Designing a minibinder for a HicB family antitoxin

The target is a HicB family antitoxin from Duganella, part of a type II toxin-antitoxin system; the sequence used may be a single domain of it. Its binding site combines a helical face, bearing acidic, polar and hydrophobic side chains, with neighbouring strands and loops.

Target sequence: MKIPVVVFKDEGSVFGTCVPDIRGLHSCGRTLDEALQNTCEALRNHIELLLEMGEEVEVHPSPLRDLQSRSDYAGGTWHFLHIEPALLLPQPAAASSLSSKPV

Starting binder, 93 residues: MPKGLRKVEVNGNTLYFDDEAPLNTAAPVLEKDDVIFVVTIRKKNGKRYVHFRRVSDGKAVTVEVKSEEEALKLIRELGENPEEFFEELLKEQ

Backbone model:
Amino acid sequence: MKIPVVVFKDEGSVFGTCVPDIRGLHSCGRTLDEALQNTCEALRNHIELLLEMGEEVEVHPSPLRDLQSRSDYAGGTWHFLHIEPALLLPQPAAASSLSSKPV
Amino acid sequence: MPKGLRKVEVNGNTLYFDDEAPLNTAAPVLEKDDVIFVVTIRKKNGKRYVHFRRVSDGKAVTVEVKSEEEALKLIRELGENPEEFFEELLKEQ
């Protein structure tokens, strides 16, 4: 599953991130790659925390063109985060194996 | 920067808050030991919680706090002494 993320250059030499389809999911980094990596870790934790609380997790990625037309994100650059769809489902304790670092 | 985000600085880390969101998640990267924690602040039923997850093993702890300032204090303490502080929190659960 691909989830849009917008990256913006914040004041003071950091790259900030916003995930429009998930309110409250924001991260940053000193480089673009770091900001995206941190956002990916934050996304995984956000989903896992909701599942641990017994809440349903629904992620409905918006079409990129709709997001790009919004003035809220003007000046940002767009990227995709990739997550395994299985992450959105309740997992047994053994799911700490992260479902897939296949060798 | 998108309008409506509130920026907060903690231990040289930048956190962005969406005050309309019930859950705010950030991934502070902690130096020196390459230990990575993901931090989530949740508001529910007038109460506030801080959740810390250590990425290396997935272990997590949740602490109820009385204010945003108390949440930021915990995040600051984690950033100063991540492994020792986190292990203390785990033992207190």

Nothing here is tested in the laboratory: all structures and effects on binding come from a model. Each mutant carries substitutions in the binder and is compared with the template, the best design up to that point.

1. Is E31D a predicted upgrade over the template for binding? No, it's a sideways move. Binder Glu31, on a strand, has no steady contact with the target, and the shorter aspartate only grazes target Arg30. The negative charge stays and little else changes, so the starting design remains the template.

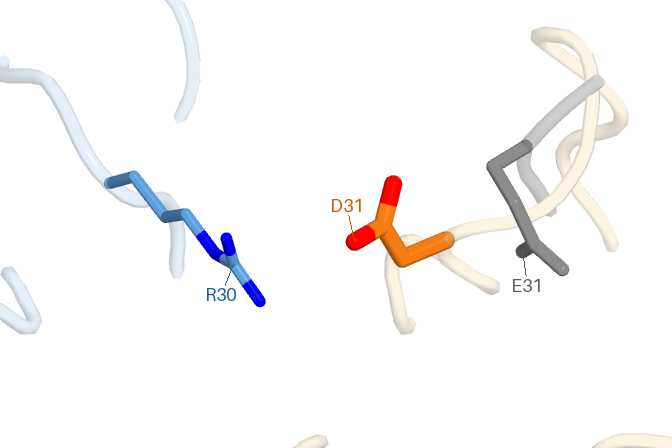
E31D near target Arg30, with the old side chain in gray, the new one in orange and target residues in blue, as in every close-up. Each close-up shows one of several predicted models, with close polar atoms joined by dashes; only those that persist from model to model count as bonds in the text.

2. Does the mutant with T14P, H51Y and E80K outperform the template at predicted binding? No, they perform alike. On the binder's strands, Pro14 rests against target Val14, which threonine only brushed, and Tyr51 adds target Asn45 to the Leu49 contact that histidine made. Helical position 80 stays clear of the target with either charge. Binder Tyr16 loses its hydrogen bond to target Asp10, so small gains and losses may cancel. None of the substitutions is kept.

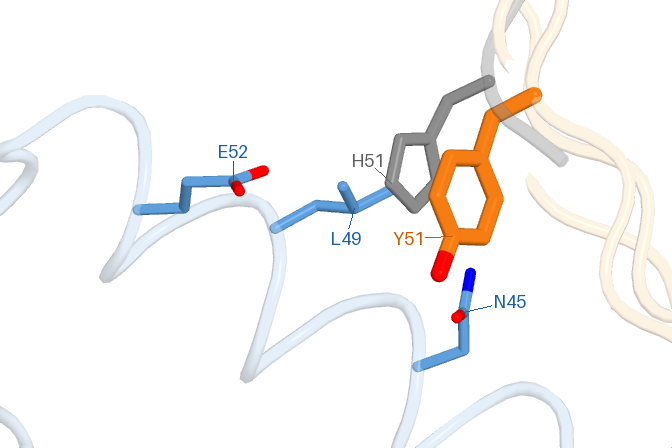
H51Y beside target Asn45, Leu49 and Glu52.

3. What's the verdict on T40G? Neutral: predicted binding is essentially unchanged. Binder Thr40, on a strand facing the helical surface, hydrogen-bonds to target Asn45 and lies against Leu49. Glycine gives up these contacts at no evident cost, which suggests that they contribute little in this template. Threonine stays.

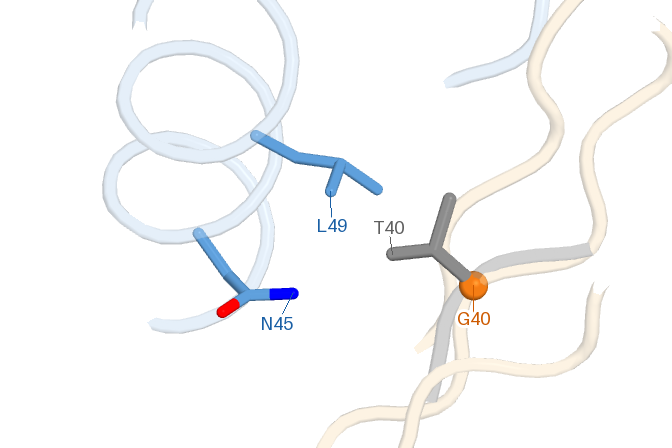
T40G opposite target Asn45 and Leu49.

4. What does L23F mean for target engagement? Probably stronger engagement, according to the prediction. Binder Leu23, at the start of a strand, sits against target His46 and Leu50. Phenylalanine keeps Leu50 and reaches Met53 instead of His46, while binder Thr25 loses its hydrogen bond to that histidine. The larger ring may cover this hydrophobic patch more fully. This mutant becomes the template.

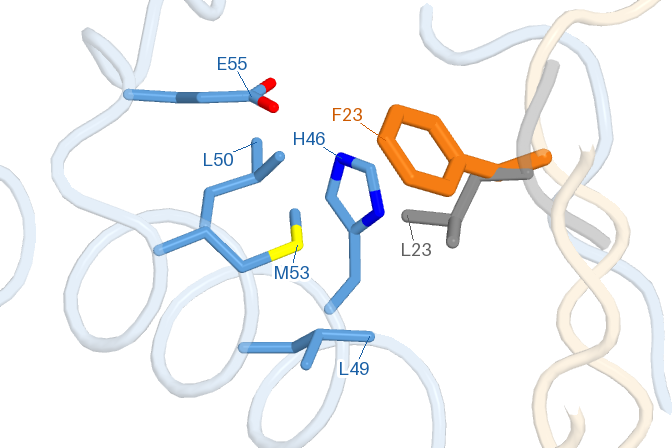
L23F among target His46, Leu49, Leu50, Met53 and Glu55.

5. In short, what is the expected effect of H51R? It is expected to enhance binding. Histidine at this binder strand position touches only target Leu49. Arginine lies along target Asn45, Glu48, Leu49 and Glu52, hydrogen-bonds with Asn45 and forms salt bridges to the glutamates. A long side chain with a positive tip seems well matched to a leucine flanked by acids. Elsewhere, binder Ala27 gains a backbone hydrogen bond with target Cys28, although binder Arg53 loses its hydrogen bond to Asn45. H51R is carried forward.

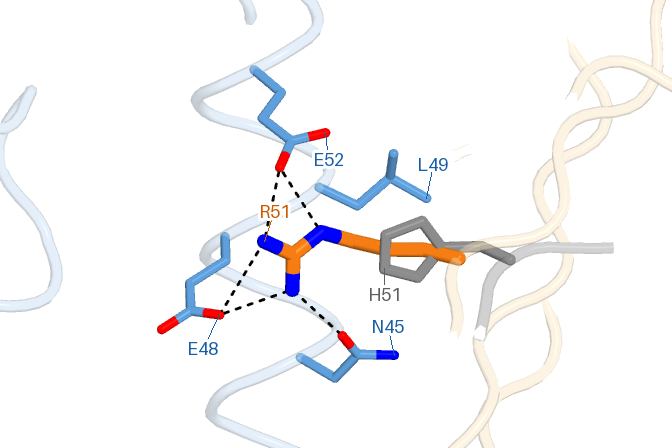
H51R against target Asn45, Glu48, Leu49 and Glu52.

6. In the model, do E20D, K44E and R53K together tighten or loosen the complex? They loosen it considerably. In a binder loop, Asp20 hardly reaches target Arg23, with which glutamate formed a salt bridge. On the strands, reversing the charge at 44 removes the salt bridge to target Glu55 and the contact with Met53. Lys53 still pairs with target Glu48 but, unlike arginine, misses Glu41. Lost charge pairing is a plausible cause, though no single substitution can be blamed. The template stands.

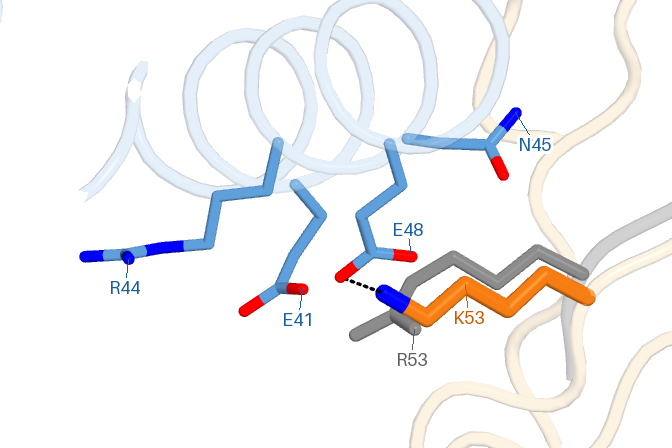
R53K with target Glu41, Arg44, Asn45 and Glu48.

7. Is R42K an upgrade in predicted binding? No, it leaves the design about level. Binder Arg42 extends from its strand across target Leu49 and Met53 to form a salt bridge with Glu55. Lysine does all this and also touches Leu50. Either long, positive side chain appears to serve, and arginine is retained.

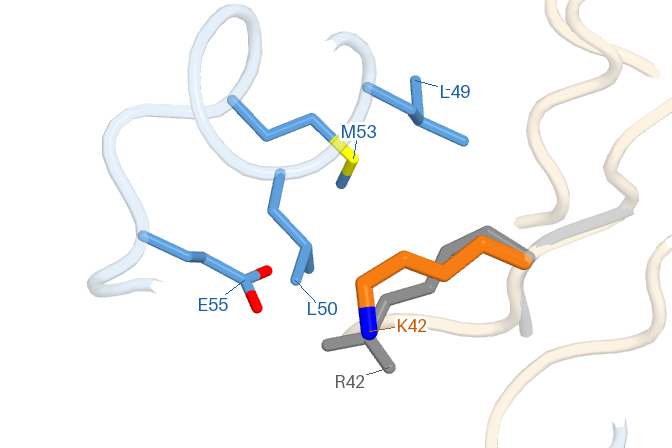
R42K near target Leu49, Leu50, Met53 and Glu55.

8. Does the A26P mutant outperform the template in the model? No, their predicted binding is similar. Binder Ala26, in the strand that pairs with the target, only skims target His26 and Ser27, and proline makes no lasting contact. Next door, binder Thr25 trades its backbone-to-backbone hydrogen bond with His26 for another hydrogen bond to that residue's backbone. The strand seems to accommodate proline by rearranging, and the substitution is not kept.

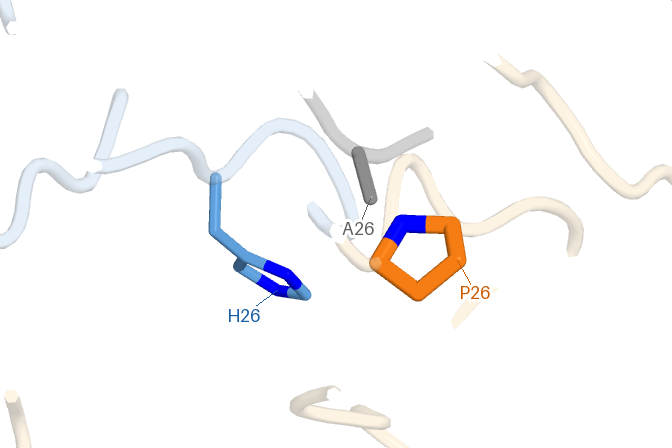
A26P beside target His26.

9. What's the verdict on T62Y? Unfavourable, with much weaker predicted binding. Binder Thr62, on a strand, hydrogen-bonds to target Glu52. Tyrosine keeps that bond and adds contact with Leu49, so the local contacts do not explain the drop. Farther away, binder Met1 loses target Gly16 and Cys18, and binder Phe23 shifts from Ile22, which it touches in the current template, to Leu50. The bulky ring may disturb how the binder sits. Threonine stays.

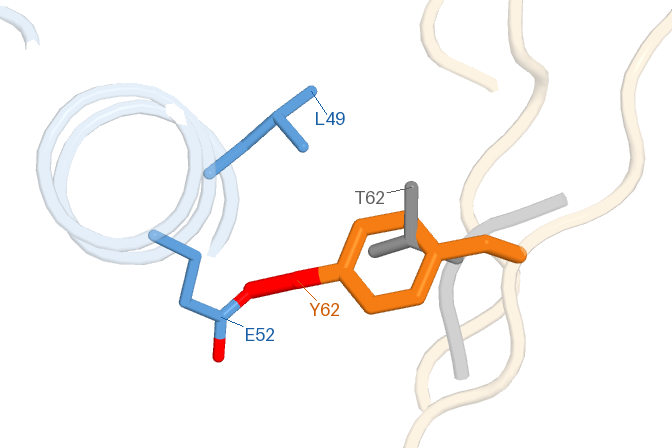
T62Y next to target Leu49 and Glu52.

10. What follows for target engagement from F23H, A27I and R51W? Probably far weaker engagement, the model says. All are on binder strands. His23 loses phenylalanine's contacts with target Ile22 and His46. Ile27 lacks alanine's backbone hydrogen bond with target Cys28 and only brushes Asn38. Trp51 still covers target Asn45 and Leu49, but the hydrogen bonds and salt bridges of arginine are gone. Any of these losses could matter, and the template is unchanged.

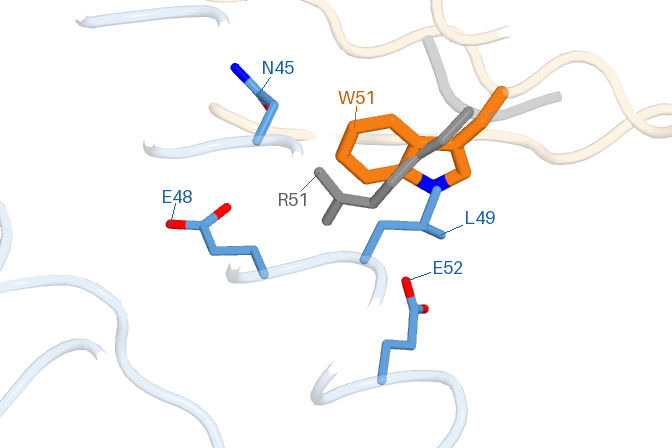
R51W facing target Asn45, Glu48, Leu49 and Glu52.

11. Briefly, what should R53F do to binding? It is expected to diminish it sharply. Binder Arg53 shares a strand with Arg51 and forms salt bridges to target Glu41 and Glu48, despite lying near the positive Arg44. Phenylalanine keeps only a contact with Asn45, and binder Thr40 and Arg51 each lose hydrogen bonding to that asparagine. This lone substitution suggests that Arg53 both matches the acidic surface and steadies its neighbours. Arginine remains.

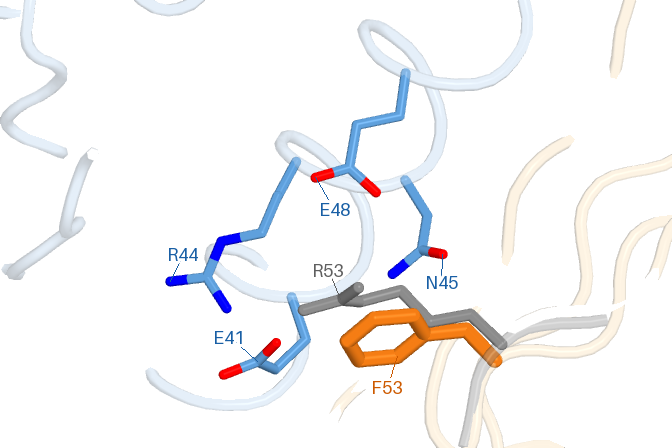
R53F amid target Glu41, Arg44, Asn45 and Glu48.

12. Does R51K tighten or loosen the modelled complex? It loosens it. Binder Lys51 preserves the salt bridges to target Glu48 and Glu52 and the backbone hydrogen bond to Asn45. However, it loses arginine's further hydrogen bonding to Asn45 and its close fit against the glutamates. A new salt bridge between binder Asp34 and target Arg30 does not make up the difference. Charge alone seems insufficient, and arginine's broad, flat tip probably matters too. Arg51 stays.

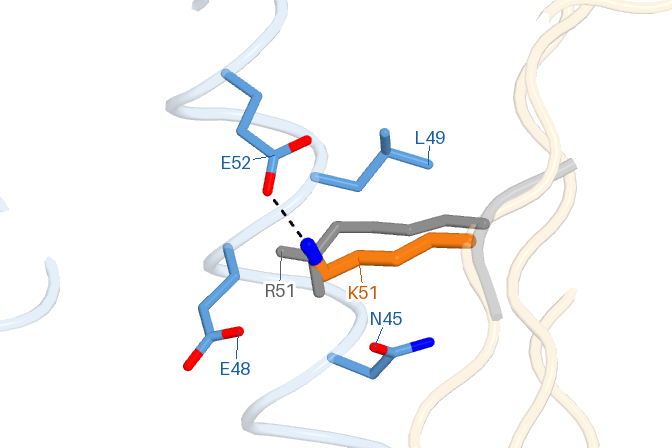
R51K with target Asn45, Glu48, Leu49 and Glu52.

13. Is the combination of T14P, P28M and R51N a predicted upgrade? No, it's a downgrade. Binder Pro14 settles against target Cys28, while Met28, in a binder loop, gives up proline's contact with that cysteine. The short, neutral Asn51 touches only target Leu49, leaving Asn45, Glu48 and Glu52 out of its reach. That fits the other results at 51, although the accompanying substitutions prevent a firm attribution. The mutant is set aside.

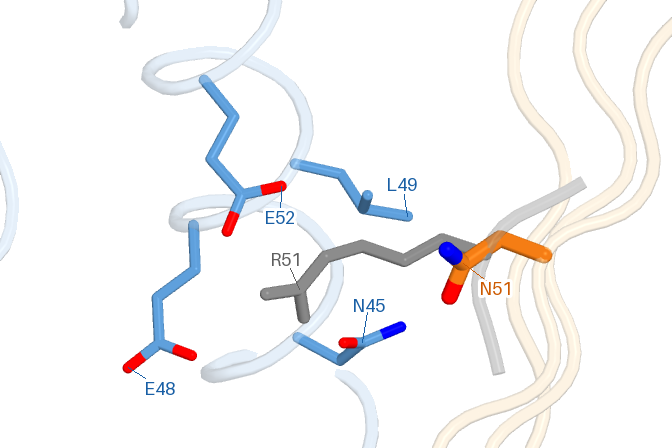
R51N opposite target Asn45, Glu48, Leu49 and Glu52.

14. Does the mutant with M1W, Y49M and R53K outperform the template at binding? No, it is predicted to underperform. At the binder's N-terminus, Trp1 keeps target Phe8 and Gly16, swaps Cys18 for Thr17 and gains a backbone hydrogen bond with Asp72. Met49 touches target Met53 as tyrosine did, and Lys53 again misses target Glu41. Binder Thr25 and Ala27 also lose their backbone pairing with target His26 and Cys28. The weakened strand pairing or the lost salt bridge could be responsible, and nothing is carried forward.

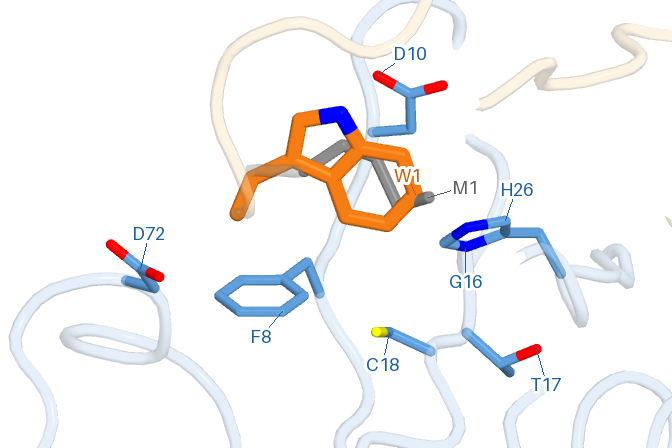
M1W among target Phe8, Asp10, Gly16, Thr17, Cys18, His26 and Asp72.

15. What's the verdict on E20D, P22E and F23Q together? Favourable: predicted binding improves. This time binder Asp20 maintains the salt bridge to target Arg23. In the same loop, Glu22 replaces a proline that had no steady contact and sits near target Glu55, a like charge. Gln23 exchanges phenylalanine's packing on target Ile22 and His46 for contact with Leu49 and Leu50 and a hydrogen bond to the His46 backbone. Binder Thr25 also regains its hydrogen bond to His46. Glutamine's mix of packing and polarity may be what helps, but it is not tested alone. All three substitutions enter the template.

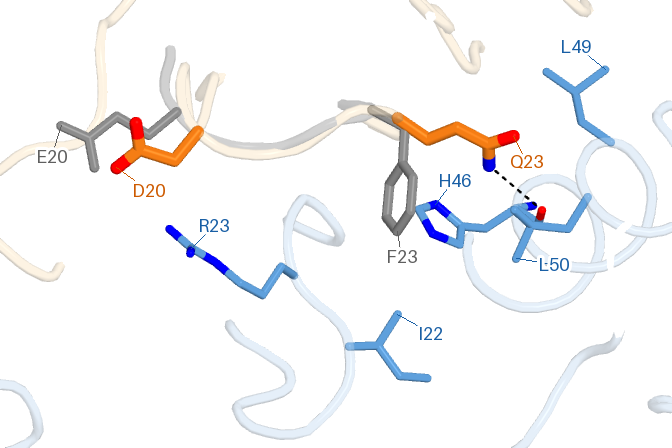
F23Q and E20D with target Ile22, Arg23, His46, Leu49 and Leu50.

16. What does K44H do to target engagement? Probably little, as the prediction hardly moves. Binder Lys44 forms a salt bridge with target Glu55, which histidine scarcely reaches. Binder Arg42 also pairs with Glu55 in the template, which may make the lysine dispensable. The substitution is not adopted.

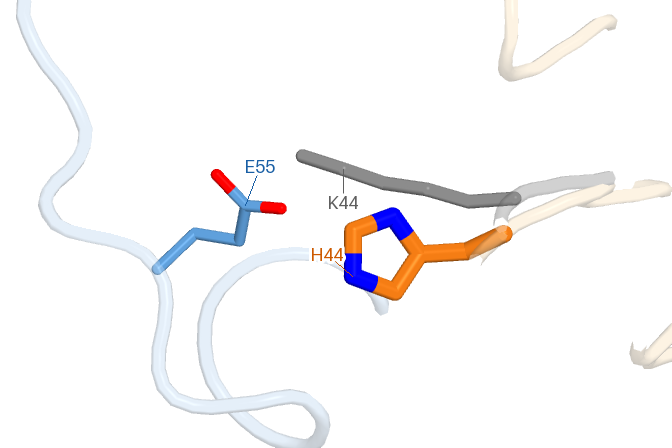
K44H near target Glu55.

The best design is mutant 15, which differs from the start by E20D, P22E, L23Q and H51R. Its predicted binding is far better than the starting design's, and its interface is modelled with confidence.

Final sequence: MPKGLRKVEVNGNTLYFDDDAEQNTAAPVLEKDDVIFVVTIRKKNGKRYVRFRRVSDGKAVTVEVKSEEEALKLIRELGENPEEFFEELLKEQ

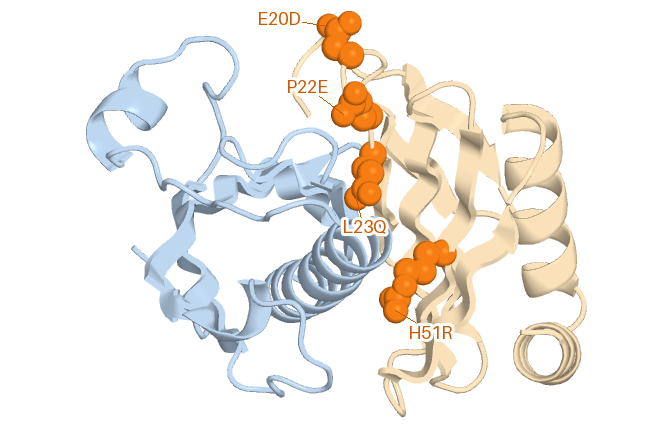
The whole final complex, with the target in pale blue, the binder in pale orange and the side chains that differ from the start as orange spheres.

What does this target want from a binder? The predictions most clearly favour arginine at binder positions 51 and 53, meeting target Glu41, Glu48 and Glu52 around Asn45. Lysine falls short at 51 and phenylalanine far short at 53, and both mutants containing Lys53 also fare worse. Position 23 appears to suit a side chain that reaches the patch around target His46 and Leu50: phenylalanine beats leucine, and glutamine does better still in company with Asp20 and Glu22.

The best model also pairs the backbone of binder Thr25 and Ala27 with target Gly24, His26 and Cys28, sets acidic residues 18 and 20 against target Arg23, and lays binder Met1 and Pro2 on the target's strands. Position 42 accepts arginine or lysine opposite target Glu55, while the substitutions tried singly at 26, 31, 40 and 44 matter little. The predictions argue against giving up either key arginine and against tyrosine at 62, where added contact comes with much weaker modelled binding.